# Reading a small binder's interface with a Vibrio DNA transformation protein

The target is a DNA transformation protein from Vibrio, or possibly one domain of it. Against it sits a 65-residue minibinder, changed one residue at a time. All the structures here are modelled and so are the verdicts on binding, so treat each one as a prediction, not a measurement.

Target sequence: MFGGFGLFKDKIMFALVHKEHIYFRFDDASQHTFEPEALIRFTYKKSGSITNTQYFTHESFKSNTALVLEHAQNALIRAEQRKQSSRVSFNEQRIKDLPNMTYNMEIMLKKSGVDSVTALKRLGALQSFVRLKKQFPEIGDKAVLSIQGAISGRHSAVLAKSERSKLLRLVKAI

Starting binder sequence: NLIEELKELLKEAAESGNEAMLILVNIQYVLAKMKEEKKKKKRKRRRIYFYSPKFGLEVEFMEFN

Predicted structure:
């Protein structure tokens, strides 16, 4: 079991430090600015499967401080663009594209009657979780935090302690 | 030591309003802290928080299974 440090701007994660490497979040277009073998993807094992992330490091990051700063600033610009794009394209945005969300979580929410980002935001985290739990009783209570983060455009790890405690208390009362 | 020096630089960068410097020093601090935690094999887990309200920058420890 290994950990890392997330670096966040306005609750949006843009970088990760893991095993002494700095990784930045890229989109498909920004990945094309490098030779493919020069970028090293962060991956980890989740429930027996390899999870591919959009965080990448570069061999030159260890020795080139100016390059690191350049990529950190570019990752911040991309994070802001993702936040703005989400707001502009609200009705067309997929649940899987929200923070903390996956394709599997999107499918589970759809099967639970929460079939759009609009529905997710209208219901809020608690009511969405209630529907999710009813259909998938084995889901853990922490999923409510993932949904709250998704709705507010934040990684669940950066929710305020009081907000986390309130949500978990409400979920346990169900 | 290096961790304490970086903490002082973080304070200075946050106070100066130089966002680029704050980002760079934050990255260096996290890299150094990760290396320190690796060396202290019996050190209890601690969340490392840095927060600059002016720039909205934060650092938090995350676990991967």
């Amino acid at each position: 079991m290994f950990g890392g440090f997330g670096l966040f701007k306005d609750k949006i994660m843009f970088a990760l430090v893991h095993k002494e490497h700095i990784y930045f979040r890229f989109d498909d277009a920004s990945q094309h600015t490098f030779e493919p073998e020069a970028l090293i993807r962060f991956t980890y094992k989740k429930s027996g499967s390899i999870t591919n992330t959009q965080y990448f490091t570069h061999e030159s990051f260890k020795s080139n401080t100016a390059l690191v700063l350049e990529h950190a600033q570019n990752a911040l610009i991309r994070a802001e663009q993702r936040k703005q794009s989400s707001r502009v394209s609200f009705n067309e945005q997929r649940i899987k594209d929200l923070p903390n969300m996956t394709y599997n979580m999107e499918i589970m929410l759809k099967k639970s009657g929460v079939d759009s980002v609009t529905a997710l935001k209208r219901l809020g985290a608690l009511q969405s979780f209630v529907r999710l739990k009813k259909q998938f009783p084995e889901i853990g209570d922490k999923a409510v935090l993932s949904i709250q983060g998704a709705i507010s455009g934040r990684h669940s790890a950066v929710l305020a302690k009081s907000e986390r405690s309130k949500l978990l208390r409400l979920v346990k009362a169900i | 030591n290096l961790i304490e020096e970086l903490k002082e630089l973080l304070k200075e960068a946050a106070e100066s309003g130089n966002e680029a410097m704050l980002i760079l020093v934050n990255i260096q601090y996290v890299l150094a802290k990760m290396k320190e935690e690796k060396k202290k094999k019996k050190r209890k887990r601690r969340r490392i928080y840095f927060y600059s309200p002016k720039f909205g920058l934060e650092v938090e420890f995350m676990e991967f299974n």

The target site combines three kinds of surface. An exposed strand, Gly4 to Lys9, offers its backbone for pairing. Around it lies a greasy patch that includes Phe5, Leu7, Phe14, Val17, Ile22 and Phe24, with Leu69 and Leu76 on a nearby helix. Charged residues, among them Lys9, Lys11 and Glu20, dot the rim.

The starting binder meets this site with two main elements. Its second helix lays a row of mostly greasy side chains over the patch, while its second strand, around residues 56 to 62, pairs with the target's exposed strand. Each step below tries one mutation on the working design, meaning the best version so far.

## The middle of the binder's helix

What happens to binding if we go with I27T, in the middle of the second helix?

Prediction: it gets weaker, so the working design stays as it is. Ile27 rests against the target's Ile22 and Phe24. With Thr27 the model settles on no reliable placement, so there are no new contacts to read. A likely reason is that threonine is smaller and more polar than isoleucine, a poorer match for two greasy neighbours.

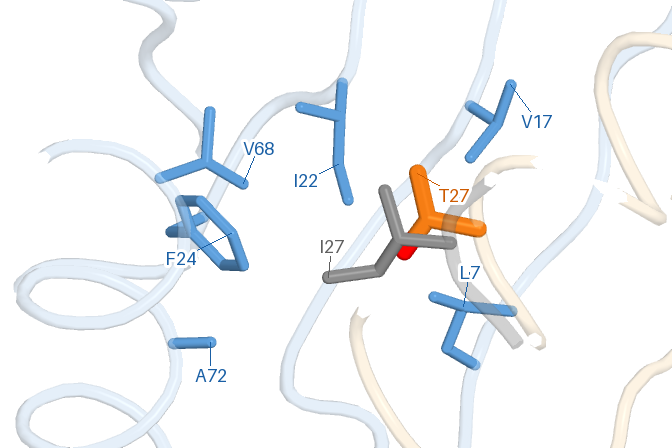
I27T in close-up, with the old side chain in gray, the new one in orange and target residues, including Ile22 and Phe24, in blue. Dashes in these pictures mark polar contacts in a single prediction; the text counts only contacts that most of the models share.

Describe the binding consequence of V30L, one helix turn further along.

Prediction: improvement, and a large one. V30L joins the working design. Val30 already touches the target's Phe5, Leu7 and Val17, and Leu30 touches the same three. Leucine is the larger greasy side chain, so it may simply fill that space better. Two contacts elsewhere drop out, Lys35 with Glu20 and Leu57 with Lys9.

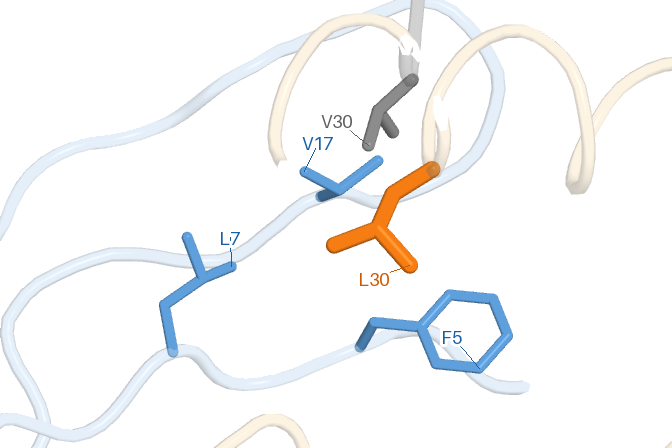
V30L in close-up, beside the target's Phe5, Leu7 and Val17.

With Leu30 in place, how does I27T alter the interaction between binder and target?

Prediction: the interaction is greatly diminished, and the mutation is left out. Ile27 still sits against Ile22 and Phe24 in the working design, and once more the model gives no trustworthy position for Thr27. The same inference applies: this greasy spot seems to suit a greasy side chain.

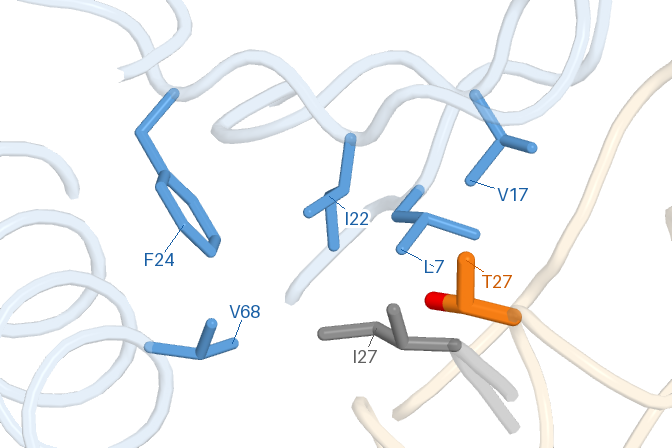
I27T in the design carrying Leu30, with target residues including Ile22, Phe24 and Val68.

## The strand that pairs with the target

Give me a call on E60N, in the binder's second strand: keep, cut or indifferent?

Prediction: indifferent; binding is about level, and the working design keeps Glu60. Both residues pair backbone to backbone with the target's Gly6 and lie against Phe8. Glutamate's charge has no partner on the target here, which may be why losing it costs little.

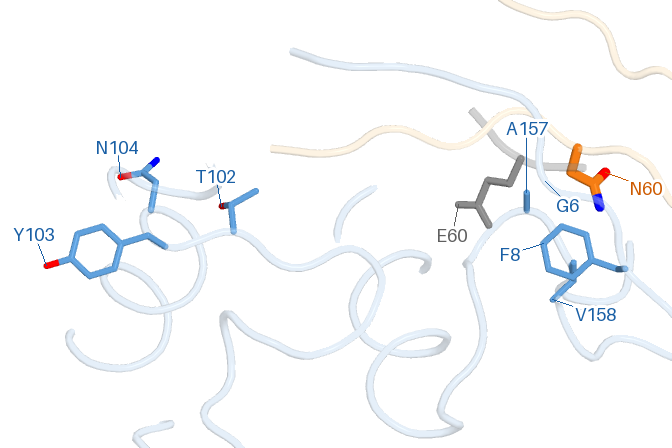
E60N in close-up, near the target's Gly6 and Phe8.

Does the L57N variant, changed in the same strand, still hold onto the target as well as before?

Prediction: no, it holds on far less well, and Leu57 stays. In the working design Leu57 packs against the target's Phe14. The model finds no dependable pose for Asn57, so its contacts can't be compared. Asparagine is polar where leucine is greasy, a plausible reason for the loss beside an aromatic ring.

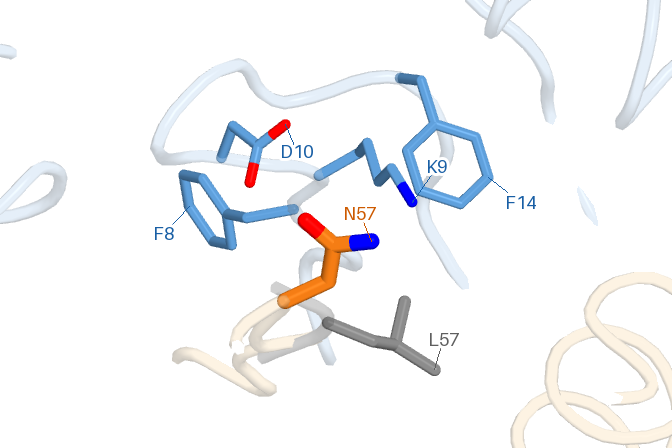
L57N laid onto the earlier design's pose, with target residues including Lys9 and Phe14.

## Helix, strand and the loop between

If the helix carries I23M, would the binder hold onto the target more firmly?

Prediction: no, less firmly, so Ile23 remains. The contacts don't explain this. Ile23 touches only Leu76, whereas Met23 reaches Phe14, Ala72, Gln73 and Leu76. Two more contacts appear elsewhere, Ile27 with Val68 and Lys35 with Glu20. A longer contact list evidently doesn't guarantee a better predicted result.

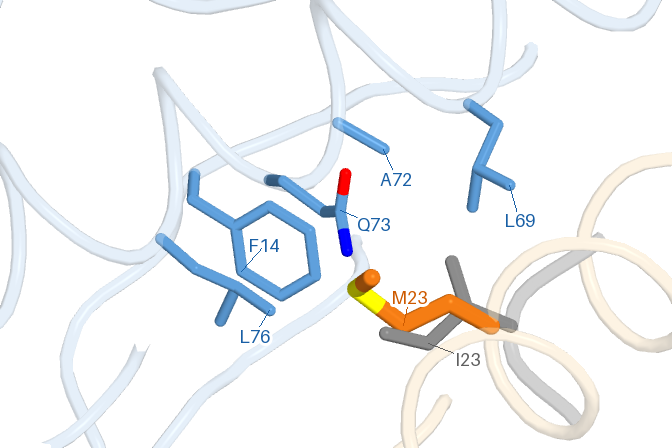
I23M in close-up, with target residues including Phe14, Ala72, Gln73 and Leu76.

What happens to binding if we go with E58A, back in the second strand?

Prediction: nothing much; it's roughly unchanged, and the mutation isn't carried forward. Glu58 forms a salt bridge with the target's Lys11 and pairs through its backbone with Phe8. Ala58 gives up the salt bridge but keeps the pairing, which suggests that the charge adds little here.

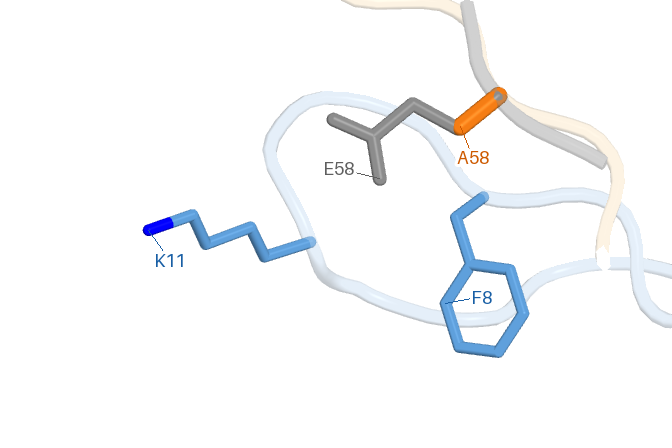
E58A in close-up, near the target's Phe8 and Lys11.

Describe the binding consequence of R46H, in the loop after the helix.

Prediction: none, and Arg46 stays. Neither Arg46 nor His46 makes a steady contact with the target, so a change of side chain here has little to act on.

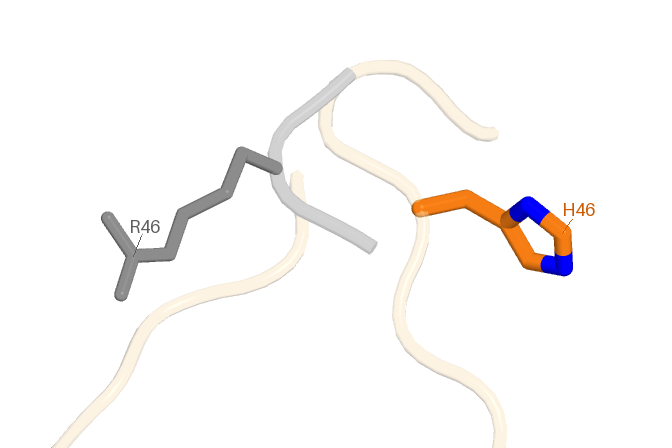
R46H, with the old binder laid onto the new pose and no target residue close enough to draw.

How does L31H, on the second helix, alter the interaction between binder and target?

Prediction: the interaction is diminished, and Leu31 is kept. Leu31 touches the target's Val17, Glu20 and His21. His31 keeps the last two but loses Val17, perhaps because histidine is more polar than leucine. Contacts elsewhere also shift: Ile27 lets go of Phe24 and Met34 of Lys19, while Lys35 gains Glu20.

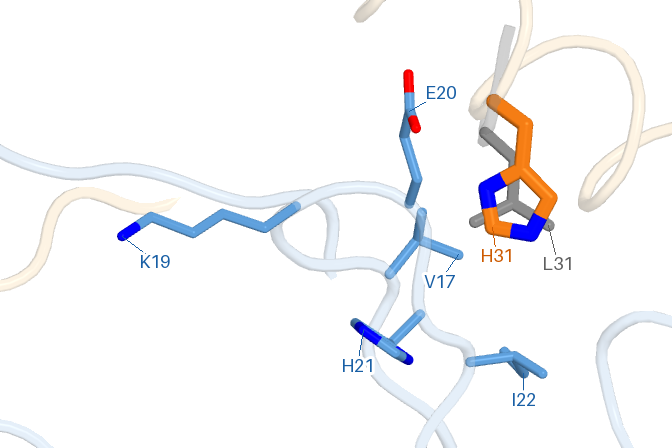
L31H in close-up, with target residues including Val17, Glu20 and His21.

Give me a call on R46K, in the loop: keep, cut or indifferent?

Prediction: indifferent; binding is flat, and the working design is unchanged. Lysine preserves arginine's positive charge, and neither side chain steadily touches the target. Ile27 picks up Val68 elsewhere, with no clear effect on the verdict.

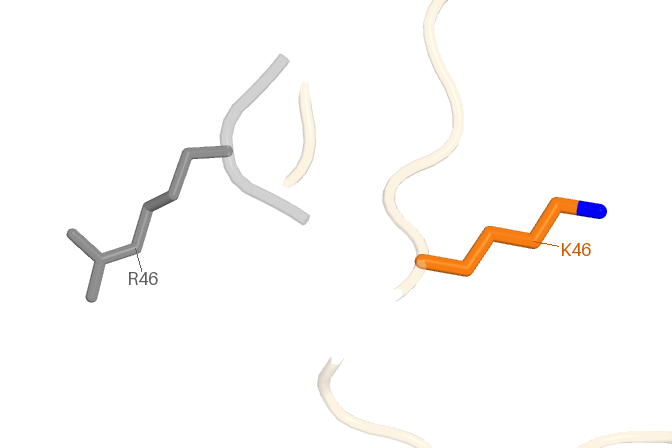
R46K, with the old binder laid onto the new pose and no target residue near enough to draw.

Does the K44P variant, two residues earlier in that loop, still hold onto the target as well as before?

Prediction: yes, and better, so K44P joins Leu30 in the working design. Lys44 has no steady contact with the target, while Pro44 lies against Phe5. Proline is less polar than lysine and uncharged, which may suit that aromatic neighbour. Elsewhere Ile27 gains Val68 and Met62 loses Gly6.

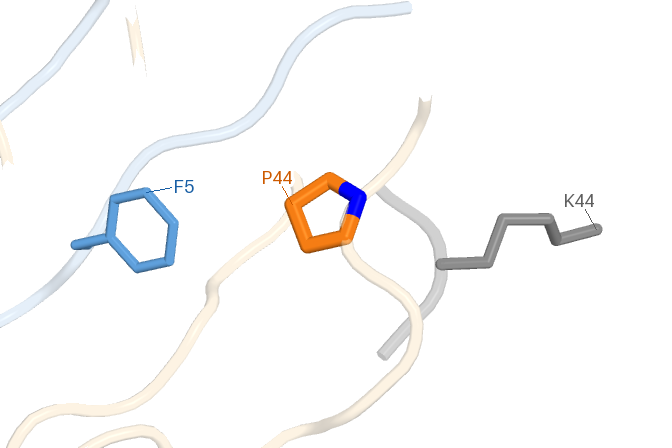
K44P beside the target's Phe5, with the old binder laid onto the new pose.

## From the helix's far end to the strand

If K38E is made near the end of the helix, would the binder hold onto the target more firmly?

Prediction: no, about as firmly as before, and Lys38 stays. Lys38 forms a salt bridge with the target's Glu20. Glu38, carrying the same negative charge as Glu20, makes no steady contact. Since the verdict barely moves, that salt bridge probably contributes little.

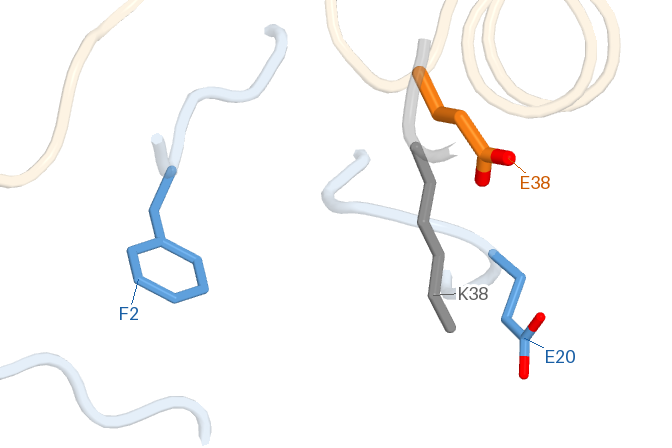
K38E in close-up, near the target's Phe2 and Glu20.

What happens to binding if we go with F55M, in the loop just before the second strand?

Prediction: it gets weaker, so Phe55 remains. The listed contacts offer no explanation: both residues make the same hydrogen bond to Lys9 through the binder's backbone. Methionine lacks phenylalanine's aromatic ring, but how that would matter here isn't visible.

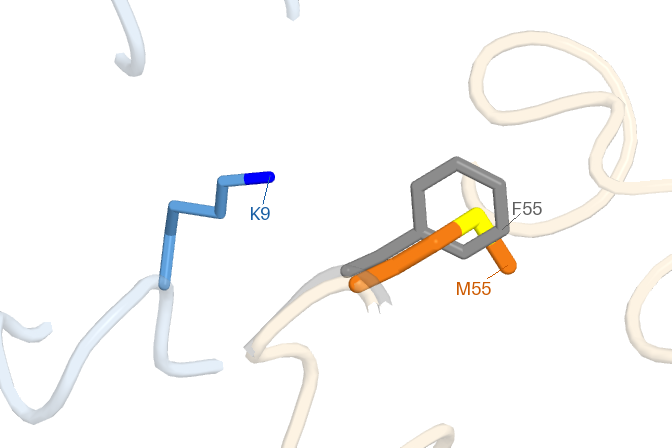
F55M in close-up, beside the target's Lys9.

Describe the binding consequence of F61Y, towards the end of the second strand.

Prediction: none, and the working design keeps Phe61. Phe61 and Tyr61 both lie against the target's Gly3, Gly4 and Phe5. Tyrosine keeps the aromatic ring and adds a hydroxyl, which the site seems to tolerate.

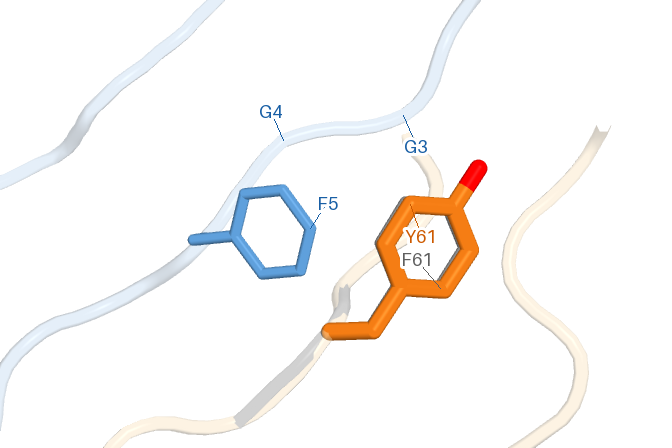
F61Y in close-up, with the target's Gly3, Gly4 and Phe5.

How does F61Q, at the same position, alter the interaction between binder and target?

Prediction: the interaction is diminished, and Phe61 stays. Gln61 still reaches Phe5 but loses Gly3 and Gly4. Nearby, Tyr49 releases Phe5, while Ile48 gains Phe5 and Met62 gains Gly6. Set beside tyrosine's level result, this suggests that the aromatic ring is the useful part.

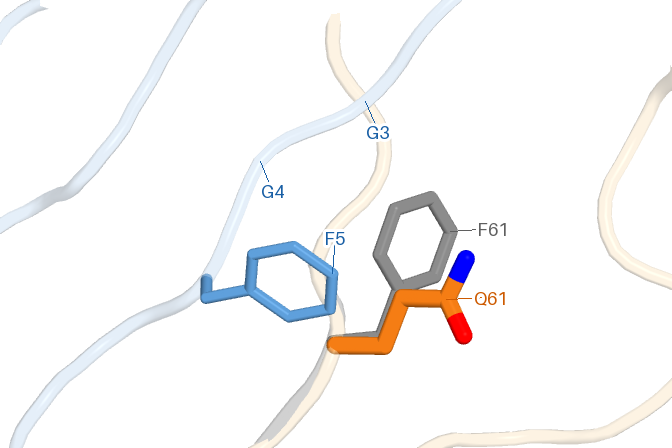
F61Q in close-up, with the target's Gly3, Gly4 and Phe5.

Give me a call on E58S, in the middle of the strand: keep, cut or indifferent?

Prediction: indifferent; binding is roughly unchanged, and Glu58 stays. Ser58 loses the salt bridge with Lys11 but keeps the backbone pairing with Phe8, just as Ala58 does. Two different uncharged side chains, then, both do about as well as glutamate.

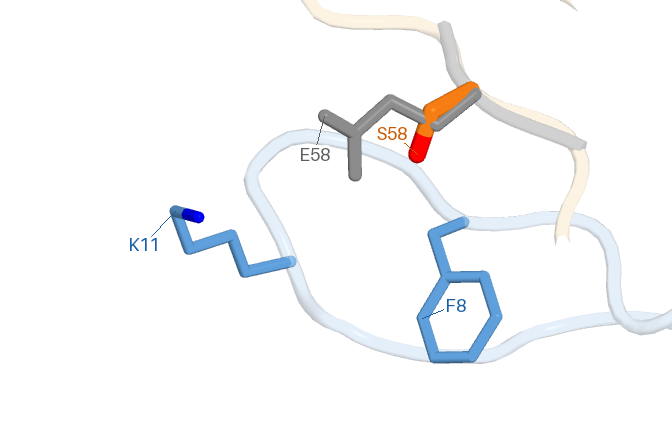
E58S in close-up, near the target's Phe8 and Lys11.

## The finished interface

The best design overall is the start plus V30L/K44P, and its predicted binding is far better than the starting binder's.

Final binder sequence: NLIEELKELLKEAAESGNEAMLILVNIQYLLAKMKEEKKKKKRPRRRIYFYSPKFGLEVEFMEFN

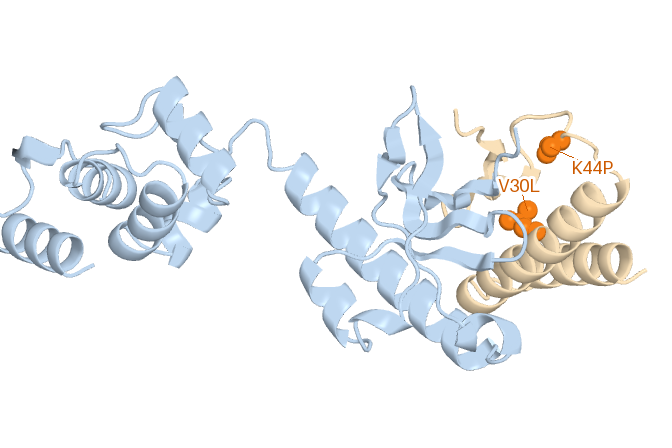
The whole final complex, with the target in pale blue, the binder in pale orange and the side chains that differ from the start as orange spheres.

## What this target wants from a binder

The predictions favor a greasy helix face over the target's patch. Position 30 does better with leucine than with valine, against Phe5, Leu7 and Val17. Position 27 favors isoleucine over threonine, with or without Leu30, and position 31 favors leucine over histidine. Position 23 prefers isoleucine to methionine, though the contacts don't say why.

In the strand, position 57 wants leucine rather than asparagine, and position 61 wants an aromatic ring, either phenylalanine or tyrosine. Positions 58 and 60 are more forgiving: their backbones pair with the target, and the side chains tried there make little difference. In the loops, position 55 favors phenylalanine over methionine, and position 44 favors proline, which meets Phe5, over lysine.

What to avoid is a polar side chain at a greasy contact point, as the losses at 27, 31, 57 and 61 suggest. Charge at the rim looks optional at the positions tested: removing the salt bridge at 38 or 58 leaves predicted binding about level. Position 46, out of the target's reach, is similarly tolerant of the changes tried. Other contacts, such as Phe64 in its pocket of Gly3, Leu16, His18, Phe42 and Tyr44, are never varied here, so their importance remains open.